The site on this adenylate kinase poses a problem of mixed chemistry. A helix bearing lysines and an isoleucine lies near a strand whose backbone offers hydrogen bonds, with acidic and amide side chains close by. A binder has to negotiate charge, polarity and shape together. Here the binder is a nanobody, and every structure and binding effect is computed, with nothing measured.

Target sequence: MNIPKTLIVMGRSGSGKGTQIELLKKQIISNQREVYHFESGHLFRQMVKGDGYTSDRLRDIIKKGELVPDFLTDWLLVGDLVQNLDDPEQILILDGYPRTLHQVDTLDRALDYYNRADDVVVIHIEVSEEEVRRRMTERGRTDDVDREAIENRITFYNEKVLPSLELLREKKNYKVFDIDGEGSVESIHQSIKEILQD

Starting nanobody: EVQLVESGGGLVQAGGFLRLSCELRGSTLTVRYMAWFRQAPGKEREFVAGMKRSPIYAEFVKGRFTISRDNAKSTVYLQMSSLKPEDTAIYFCARPFDTRDLEDLDNYAYWGRGTQVTVSS

Structure prediction before any mutation:
Amino acid sequence: MNIPKTLIVMGRSGSGKGTQIELLKKQIISNQREVYHFESGHLFRQMVKGDGYTSDRLRDIIKKGELVPDFLTDWLLVGDLVQNLDDPEQILILDGYPRTLHQVDTLDRALDYYNRADDVVVIHIEVSEEEVRRRMTERGRTDDVDREAIENRITFYNEKVLPSLELLREKKNYKVFDIDGEGSVESIHQSIKEILQD
Amino acid sequence: EVQLVESGGGLVQAGGFLRLSCELRGSTLTVRYMAWFRQAPGKEREFVAGMKRSPIYAEFVKGRFTISRDNAKSTVYLQMSSLKPEDTAIYFCARPFDTRDLEDLDNYAYWGRGTQVTVSS
């Protein structure tokens, strides 16, 4: 198995990327490689729950329905990399980053700094909007607030994340692979393994 | 095949000390990222200490235990002092999937068989 130094896993909310990342971690350690998994959602939730001026401001931004400024998301990435990316041979898994064109620019600079710019694979787990709505409804999210949240996540993905993915496709150093995310967990995992065997 | 081999457990009087060792065998993985867990009878396995860039400890440790490593020997240690009867448990070393989330019990790929520590009053 030929595992790149950097893996970016992208997909809509409900695409099952979390499950696929957990299977991937098992595969990587069976090949005796070190994994560092950056997960932006977890770090963001910690910041929202924190004390102090920055967290207070962030809670206000979220309450007003405004977008989180890129500099805060960049800080989460850069801060976490500094603390946890200790070995040039660690496999970095990026989960929930990049989400904007600005963040792609930050990522380019970070990968260049760490000598990882030439060994990046992007795995895009593709699930239709209709299938995302169906999966989110099955998780018991059926009230009007939950449905609005689902639609807001779909809109954000379409307006911010997809353009970022398209930018990555244009860049020479990112190898982007699209995977049908509407199959079984096992079939999606097999597709990912086939990408990594080359 | 990857094996984690603990040693150093035993019976000790309250207030005493023990040094647990865990050797990683059959692997090219480093001991940079390792952890100790414990399980008392009838209780769930709980995090004790972990090693990454710097050590992290469970709150109940309160400075009584020190985790360290020797990369040349592929070995991680748990120096236990000021032992209490409540520390009686099977102690396991473990190797994580993800080098970031050392306290998460579900984040572990390999486990040792464990070594018994018994602290008499």

Numbering runs sequentially along each chain, without an antibody scheme. Each round changes the running best, initially the starting nanobody, and is compared with it.

## Round 1: position 53

With R to L at position 53, in CDR2, is the binder expected to become less sticky toward the target?

Prediction: yes, much less sticky. Binder R53 forms a salt bridge with target D86, hydrogen-bonds to the V82 backbone and rests against Q83. The variant cannot be placed reliably. Leucine has neither charge nor a side-chain hydrogen-bond donor, which probably suits this polar spot poorly.

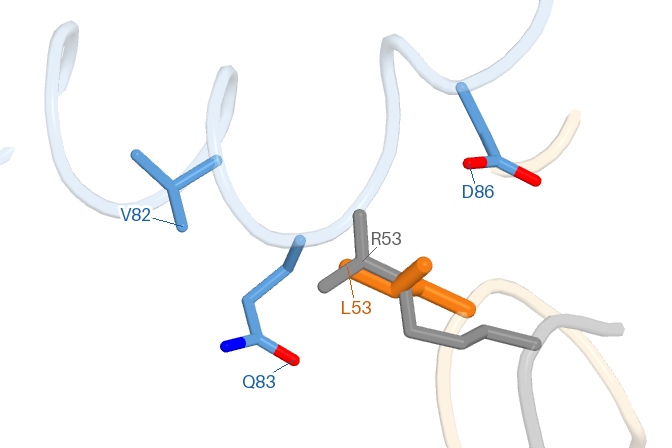
R to L at position 53 near target V82, Q83 and D86, with the old side chain gray, the new one orange and target residues blue. In every panel, a dashed line is a polar contact in that particular model; the discussion ignores those that don't recur across predictions.

## Round 2: positions 29 and 33

Is modelled binding lost with L to V at position 29 and Y to G at position 33, both in CDR1?

Prediction: yes, it declines sharply. Binder L29 lies against target I29, Q32 and R33, while binder Y33 touches target E34 and hydrogen-bonds to Q90. No dependable pose emerges. Both changes remove bulk, and either could be responsible.

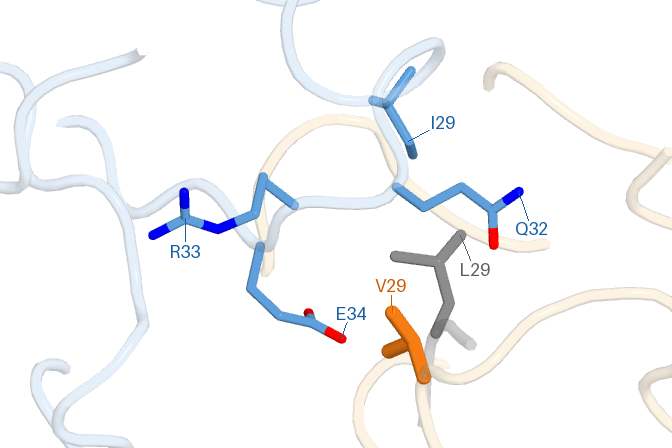
L to V at position 29, overlaid on the earlier pose near target I29, Q32, R33 and E34.

## Round 3: positions 28, 52 and 98

Do T to N at position 28, K to R at position 52 and D to R at position 98 reduce the computed affinity?

Prediction: yes, greatly. Binder T28 in CDR1 hydrogen-bonds to target Q32, and binder K52 in CDR2 only grazes target N84. In CDR3, binder D98 pairs with target K25, leans on H37 and hydrogen-bonds to its backbone. The variant's placement is uncertain. Arginine may be repelled by K25, though the changes are not separated here.

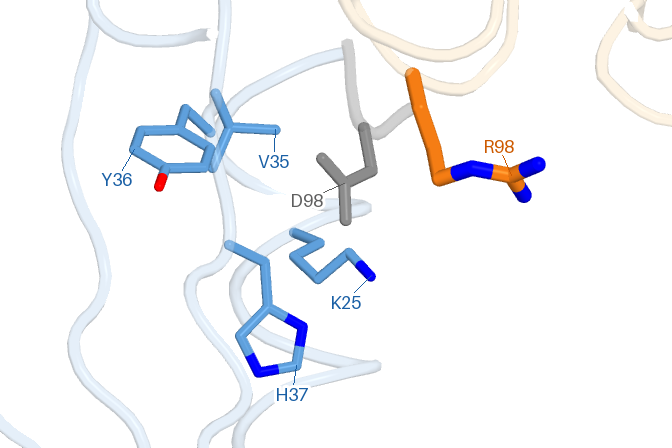
D to R at position 98 near target K25, V35, Y36 and H37.

## Round 4: positions 29 and 100

Is a variant with L to A at position 29 and R to Y at position 100 expected to keep, gain or lose binding?

Prediction: likely to lose a great deal. Binder R100, in CDR3, lies along target Y36 and N84, hydrogen-bonds to the H37 backbone and forms a salt bridge with D80. No reliable pose results. Tyrosine cannot supply that charge, and alanine lacks leucine's reach, so both are suspects.

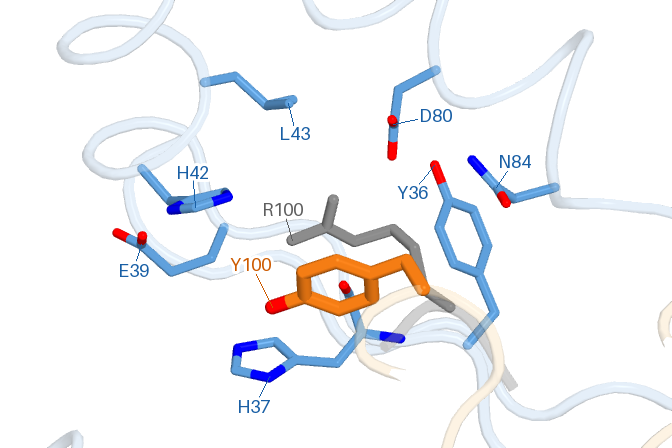
R to Y at position 100, overlaid on the earlier pose near target Y36, H37, D80 and N84.

## Round 5: positions 97 and 98

With F to R at position 97 and D to R at position 98, does the modelled binder become less sticky?

Prediction: yes, far less. Binder F97, in CDR3, covers target K26 and I29, while binder D98 pairs with target K25. The variant finds no convincing position, plausibly because it brings positive charges toward a lysine-bearing helix.

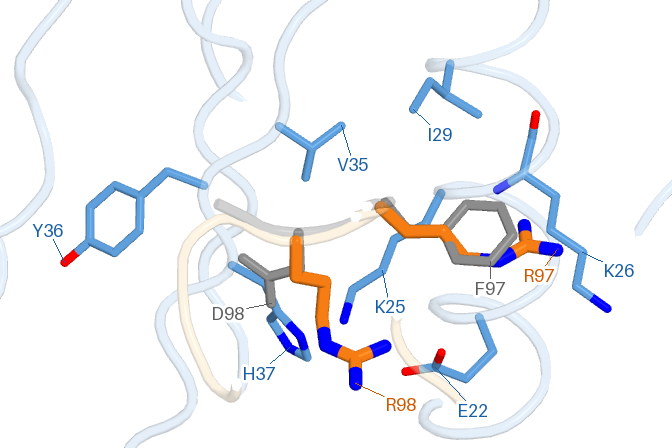
F to R at position 97 and D to R at position 98, overlaid on the earlier pose near target K25, K26, I29 and H37.

## Round 6: positions 109 and 110

Is computed binding lost with A to T at position 109 and Y to E at position 110, at the end of CDR3?

Prediction: yes, it declines. Binder A109 sits against target I29, and binder Y110 brushes target I29 and S30. The new pose is unreliable. More polar side chains may suit the isoleucine less well, but these light contacts explain little.

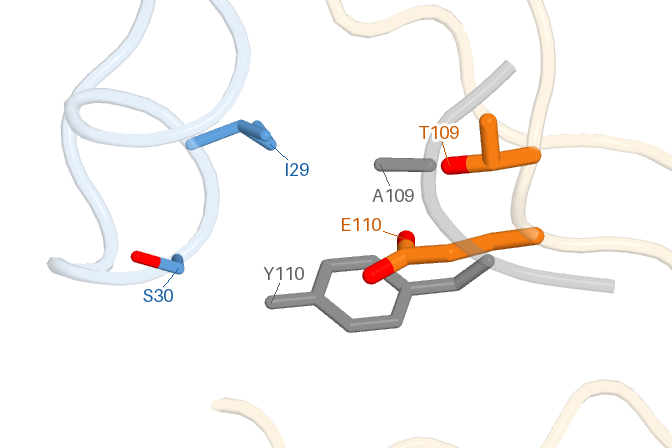
A to T at position 109 and Y to E at position 110 near target I29 and S30.

## Round 7: positions 53 and 110

Do R to F at position 53 and Y to M at position 110 reduce the expected affinity?

Prediction: yes, substantially, and no trustworthy pose appears. Like leucine, phenylalanine cannot reproduce the polar bonds of binder R53 to target V82 and D86. That fits round 1, although replacing binder Y110 beside target I29 may contribute.

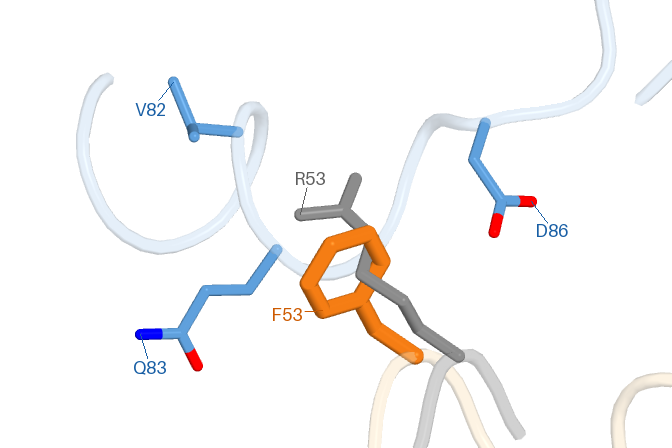
R to F at position 53 near target V82, Q83 and D86.

## Round 8: positions 28, 98 and 100

Should T to N at position 28, D to R at position 98 and R to G at position 100 keep, gain or lose modelled binding?

Prediction: likely to lose heavily. The original binder residues engage target Q32, K25 and D80, respectively, and the variant cannot be positioned with confidence. Neither CDR3 salt bridge can form with these replacements, a plausible cause that no single change can claim.

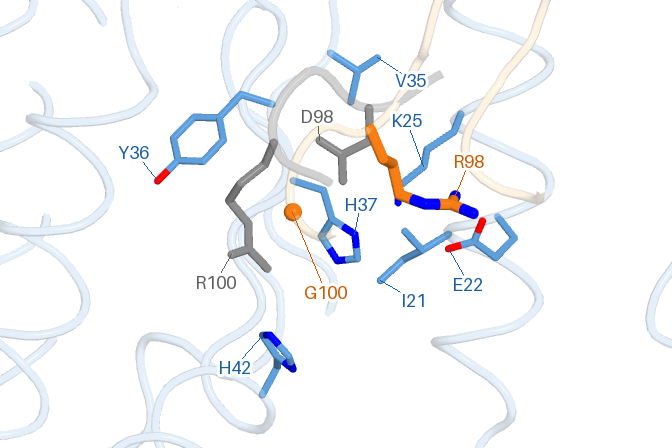
D to R at position 98 and R to G at position 100, overlaid on the earlier pose near target K25, Y36 and H37.

## Round 9: position 99

With T to S at position 99, in CDR3, is the binder predicted to become less sticky?

Prediction: yes, less sticky. Binder T99 pairs backbone to backbone with target V35, and its side chain hydrogen-bonds to that backbone and to Q90. Serine keeps the hydroxyl, yet its pose is uncertain. Threonine's extra methyl may help hold the extended shape needed to pair with a strand.

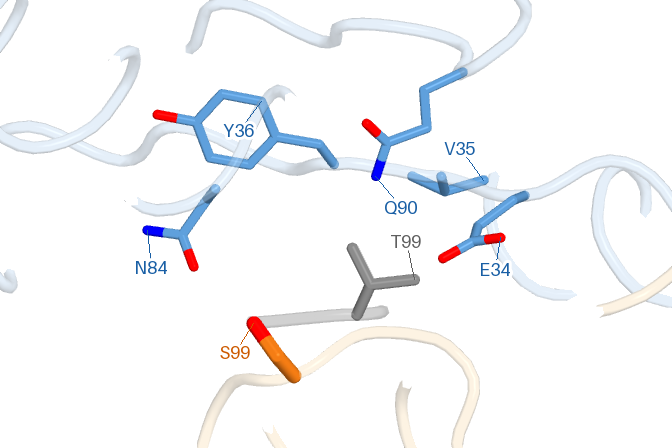
T to S at position 99 near target E34, V35, Y36 and Q90.

## Round 10: position 31

Is predicted binding lost with V to P at position 31, in CDR1?

Prediction: no, there is a large gain. Neither residue makes steady contact with the target. Elsewhere, the backbone of binder G26 gains a hydrogen bond to target Q32, while binder L29 leaves target I29 and binder T30 loses a hydrogen bond to target E34. These exchanges do not explain the gain, but proline restricts the backbone and may favor a useful loop shape. This becomes the running best.

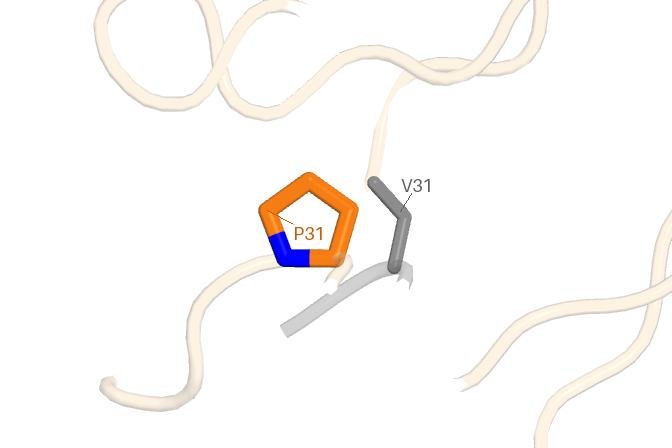
V to P at position 31, with no target residue near enough to draw.

## Round 11: position 109

Does A to D at position 109 reduce the modelled affinity?

Prediction: yes, it reduces it. Binder A109 touches target I29, whereas aspartate merely skims target K26. Binder Y33 and R53 gain hydrogen bonds to target D86, but R53 loses its bond to the V82 backbone, and binder L29 and F97 lose contact with target E34 and K25, respectively. In this setting, a nonpolar contact seems to be traded for a charge without a firm partner.

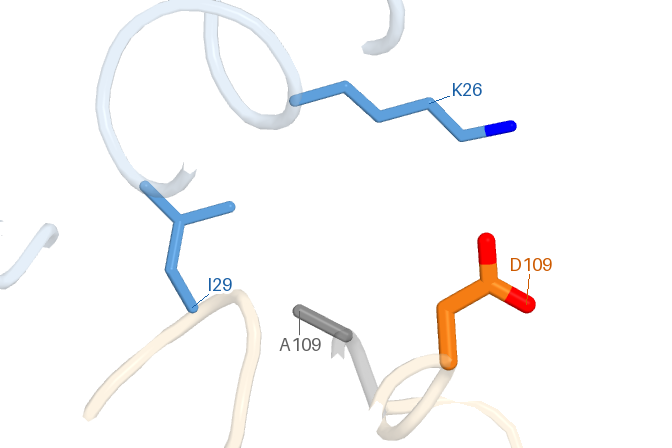
A to D at position 109 near target K26 and I29.

## Round 12: positions 98 and 109

Is a variant with D to N at position 98 and A to D at position 109 expected to keep, gain or lose binding?

Prediction: likely to keep it, roughly unchanged. Binder N98 gives up the salt bridge to target K25, but retains the H37 contact and backbone hydrogen bond and also touches Y36. Binder D109 again only skims target K26. Comparison with round 11 suggests that asparagine offsets the cost of D109. The running best stays as it is.

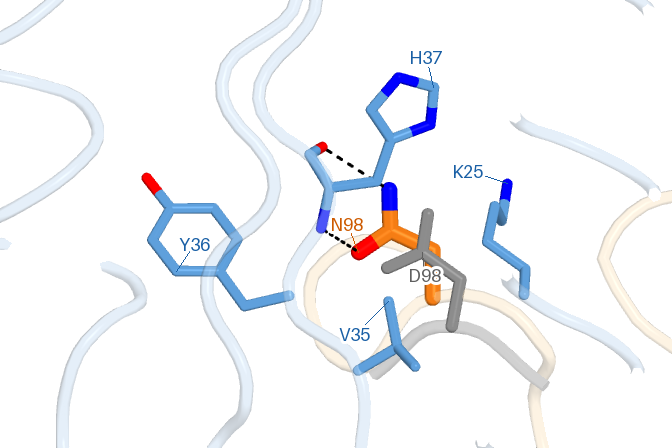
D to N at position 98 near target K25, V35, Y36 and H37.

## Round 13: position 98

With D to S at position 98, does the computed binder become less sticky?

Prediction: yes, markedly. Serine keeps the hydrogen bond to the backbone of target H37, but loses the K25 salt bridge and the close fit against H37. Since asparagine also lacks that salt bridge, the likelier problem is that serine is too short to fill the space.

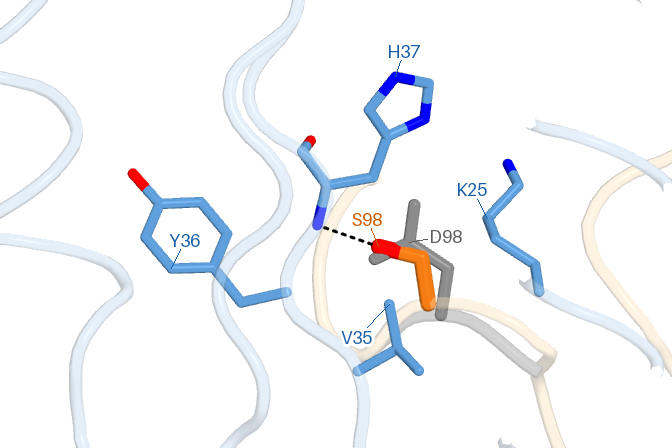
D to S at position 98 near target K25, V35, Y36 and H37.

## Round 14: positions 97 and 98

Is modelled binding lost with F to L at position 97 and D to N at position 98?

Prediction: no, it is gained. Binder F97 spans target K25, K26 and I29, while leucine touches only I29. Binder N98 forgoes target K25 but still holds H37. CDR1 contacts also move: binder G26, S27 and T28 lose hydrogen bonds to target Q32, which binder V2 now touches, and the backbones of binder R32 and Y33 bond to target E34. Better pairing with the strand may underlie the gain. Both changes enter the running best and share the credit.

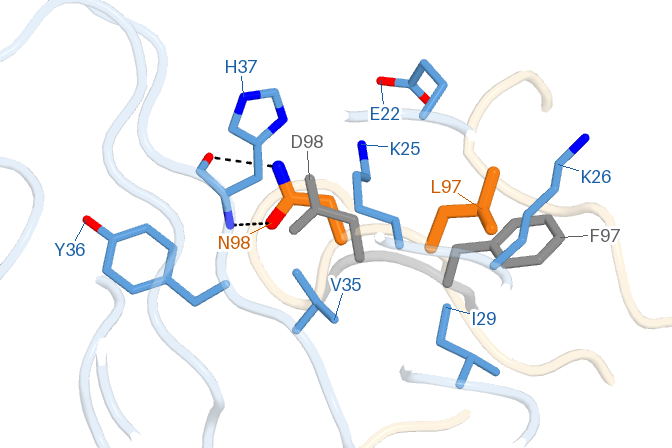
F to L at position 97 and D to N at position 98 near target K25, K26, I29 and H37.

## Round 15: positions 29, 30 and 109

Do L to F at position 29, T to R at position 30 and A to D at position 109 reduce the computed affinity?

Prediction: no, they raise it. Binder L29 touches target Q32, and the larger phenylalanine reaches E34 too. Binder position 30 has no steady contact before or after. Binder A109 by now only brushes target K26, and aspartate forms a salt bridge there. Binder R95 gains a hydrogen bond to the backbone of target R33, while binder V2 leaves target Q32. Unlike in round 11, aspartate has a firm partner and displaces no I29 contact, which may help, though no change is isolated. All three join the running best.

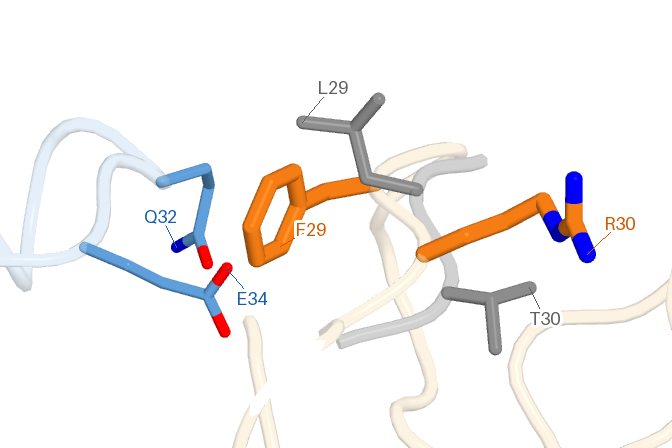
L to F at position 29 and T to R at position 30 near target Q32 and E34.

## Round 16: position 98

Is N to R at position 98 expected to keep, gain or lose binding?

Prediction: likely to lose much of it. Binder N98 fits against target H37 and bonds to its backbone, while the arginine variant has no dependable pose. Tested alone, arginine now supports the suspicion from rounds 3, 5 and 8: it is probably too long, or too positive, beside target K25.

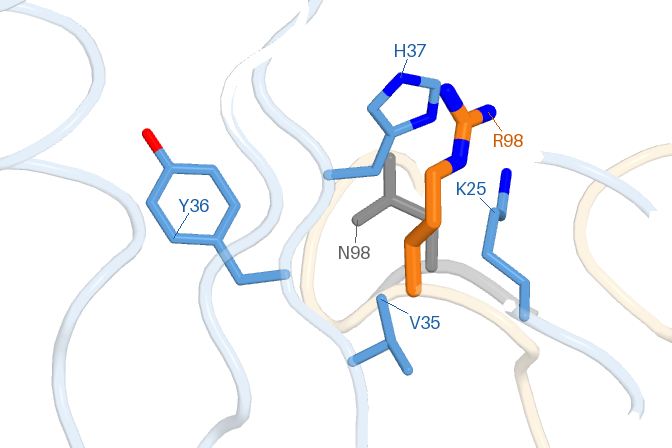
N to R at position 98, overlaid on the earlier pose near target K25, V35, Y36 and H37.

## Round 17: position 100

With R to P at position 100, is the binder predicted to become less sticky?

Prediction: yes, far less. Binder R100 lies against target Y36, D80 and N84 and forms a salt bridge with D80. Proline hardly reaches N84, the pose shifts, and binder R95 loses its hydrogen bond to the backbone of target I29. With the tyrosine and glycine variants, this suggests a need for both reach and positive charge.

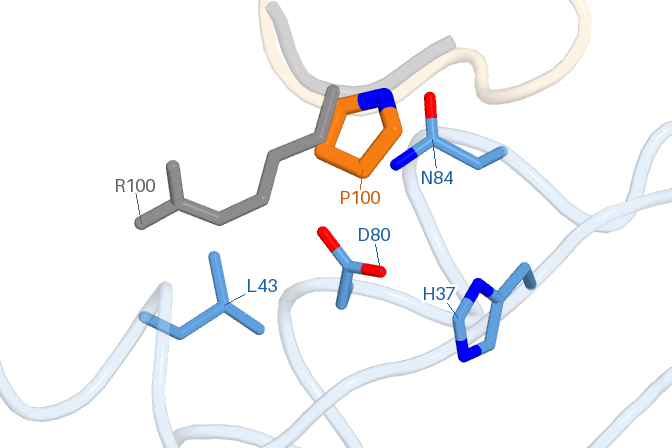
R to P at position 100, with the old binder overlaid on the new pose near target H37, L43, D80 and N84.

## Round 18: positions 33, 97 and 98

Is computed binding lost with Y to K at position 33, L to Y at position 97 and N to G at position 98?

Prediction: yes, it falls steeply. Binder Y33 lies against target E34, D87 and Q90 and hydrogen-bonds to E34, D86 and Q90. Binder L97 and N98 meet target I29 and H37, respectively. The variant has no reliable placement. Losing the ring at 33 or the side chain at 98 would fit earlier rounds, but tyrosine at 97 may also matter.

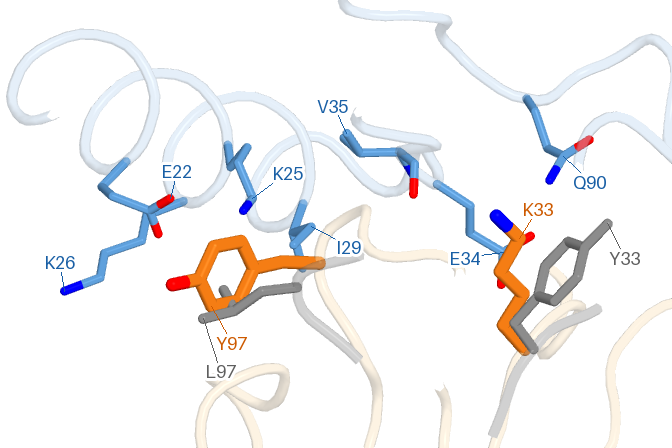
Y to K at position 33 and L to Y at position 97, overlaid on the earlier pose near target K26, I29, E34 and Q90.

## The overall best design

The best design comes from round 15. It carries P31 from round 10, L97 and N98 from round 14, and F29, R30 and D109. Its interface is modelled with confidence, and it is predicted to bind far better than the starting nanobody.

Final sequence: EVQLVESGGGLVQAGGFLRLSCELRGSTFRPRYMAWFRQAPGKEREFVAGMKRSPIYAEFVKGRFTISRDNAKSTVYLQMSSLKPEDTAIYFCARPLNTRDLEDLDNYDYWGRGTQVTVSS

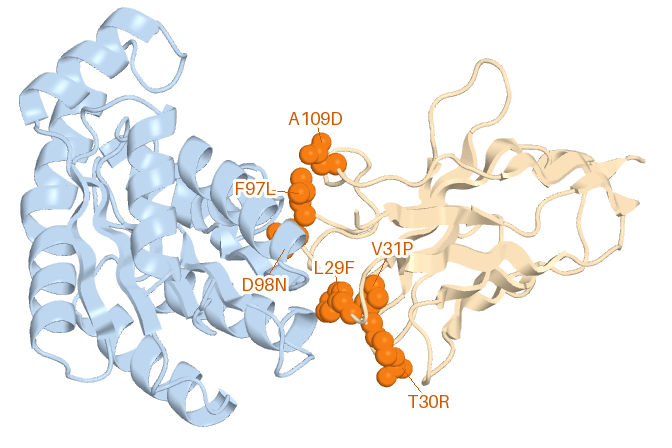
The whole final complex, with the target pale blue, the binder pale orange and side chains that differ from the start as orange spheres.

## What this target wants

The predictions favor a binder that follows the target strand from E34 to H37. Binder R32 and Y33 bond through their backbones to E34, threonine at 99 pairs with V35, and a medium-sized polar residue at 98, asparagine in the best design, fits against H37. Proline at binder position 31 is favored, perhaps for loop shape.

Around the strand, the predictions favor arginine at binder positions 100 and 53, facing target D80 and D86, and a nonpolar residue at 97 over target I29. Aromatic rings at binder positions 29 and 33 and aspartate at 109 are supported only in combination, with aspartate appearing useful when it can pair with target K26.

They disfavor arginine or very small residues at binder position 98, serine at 99, nonpolar replacements at 53, and losing the long, positive side chain at 100.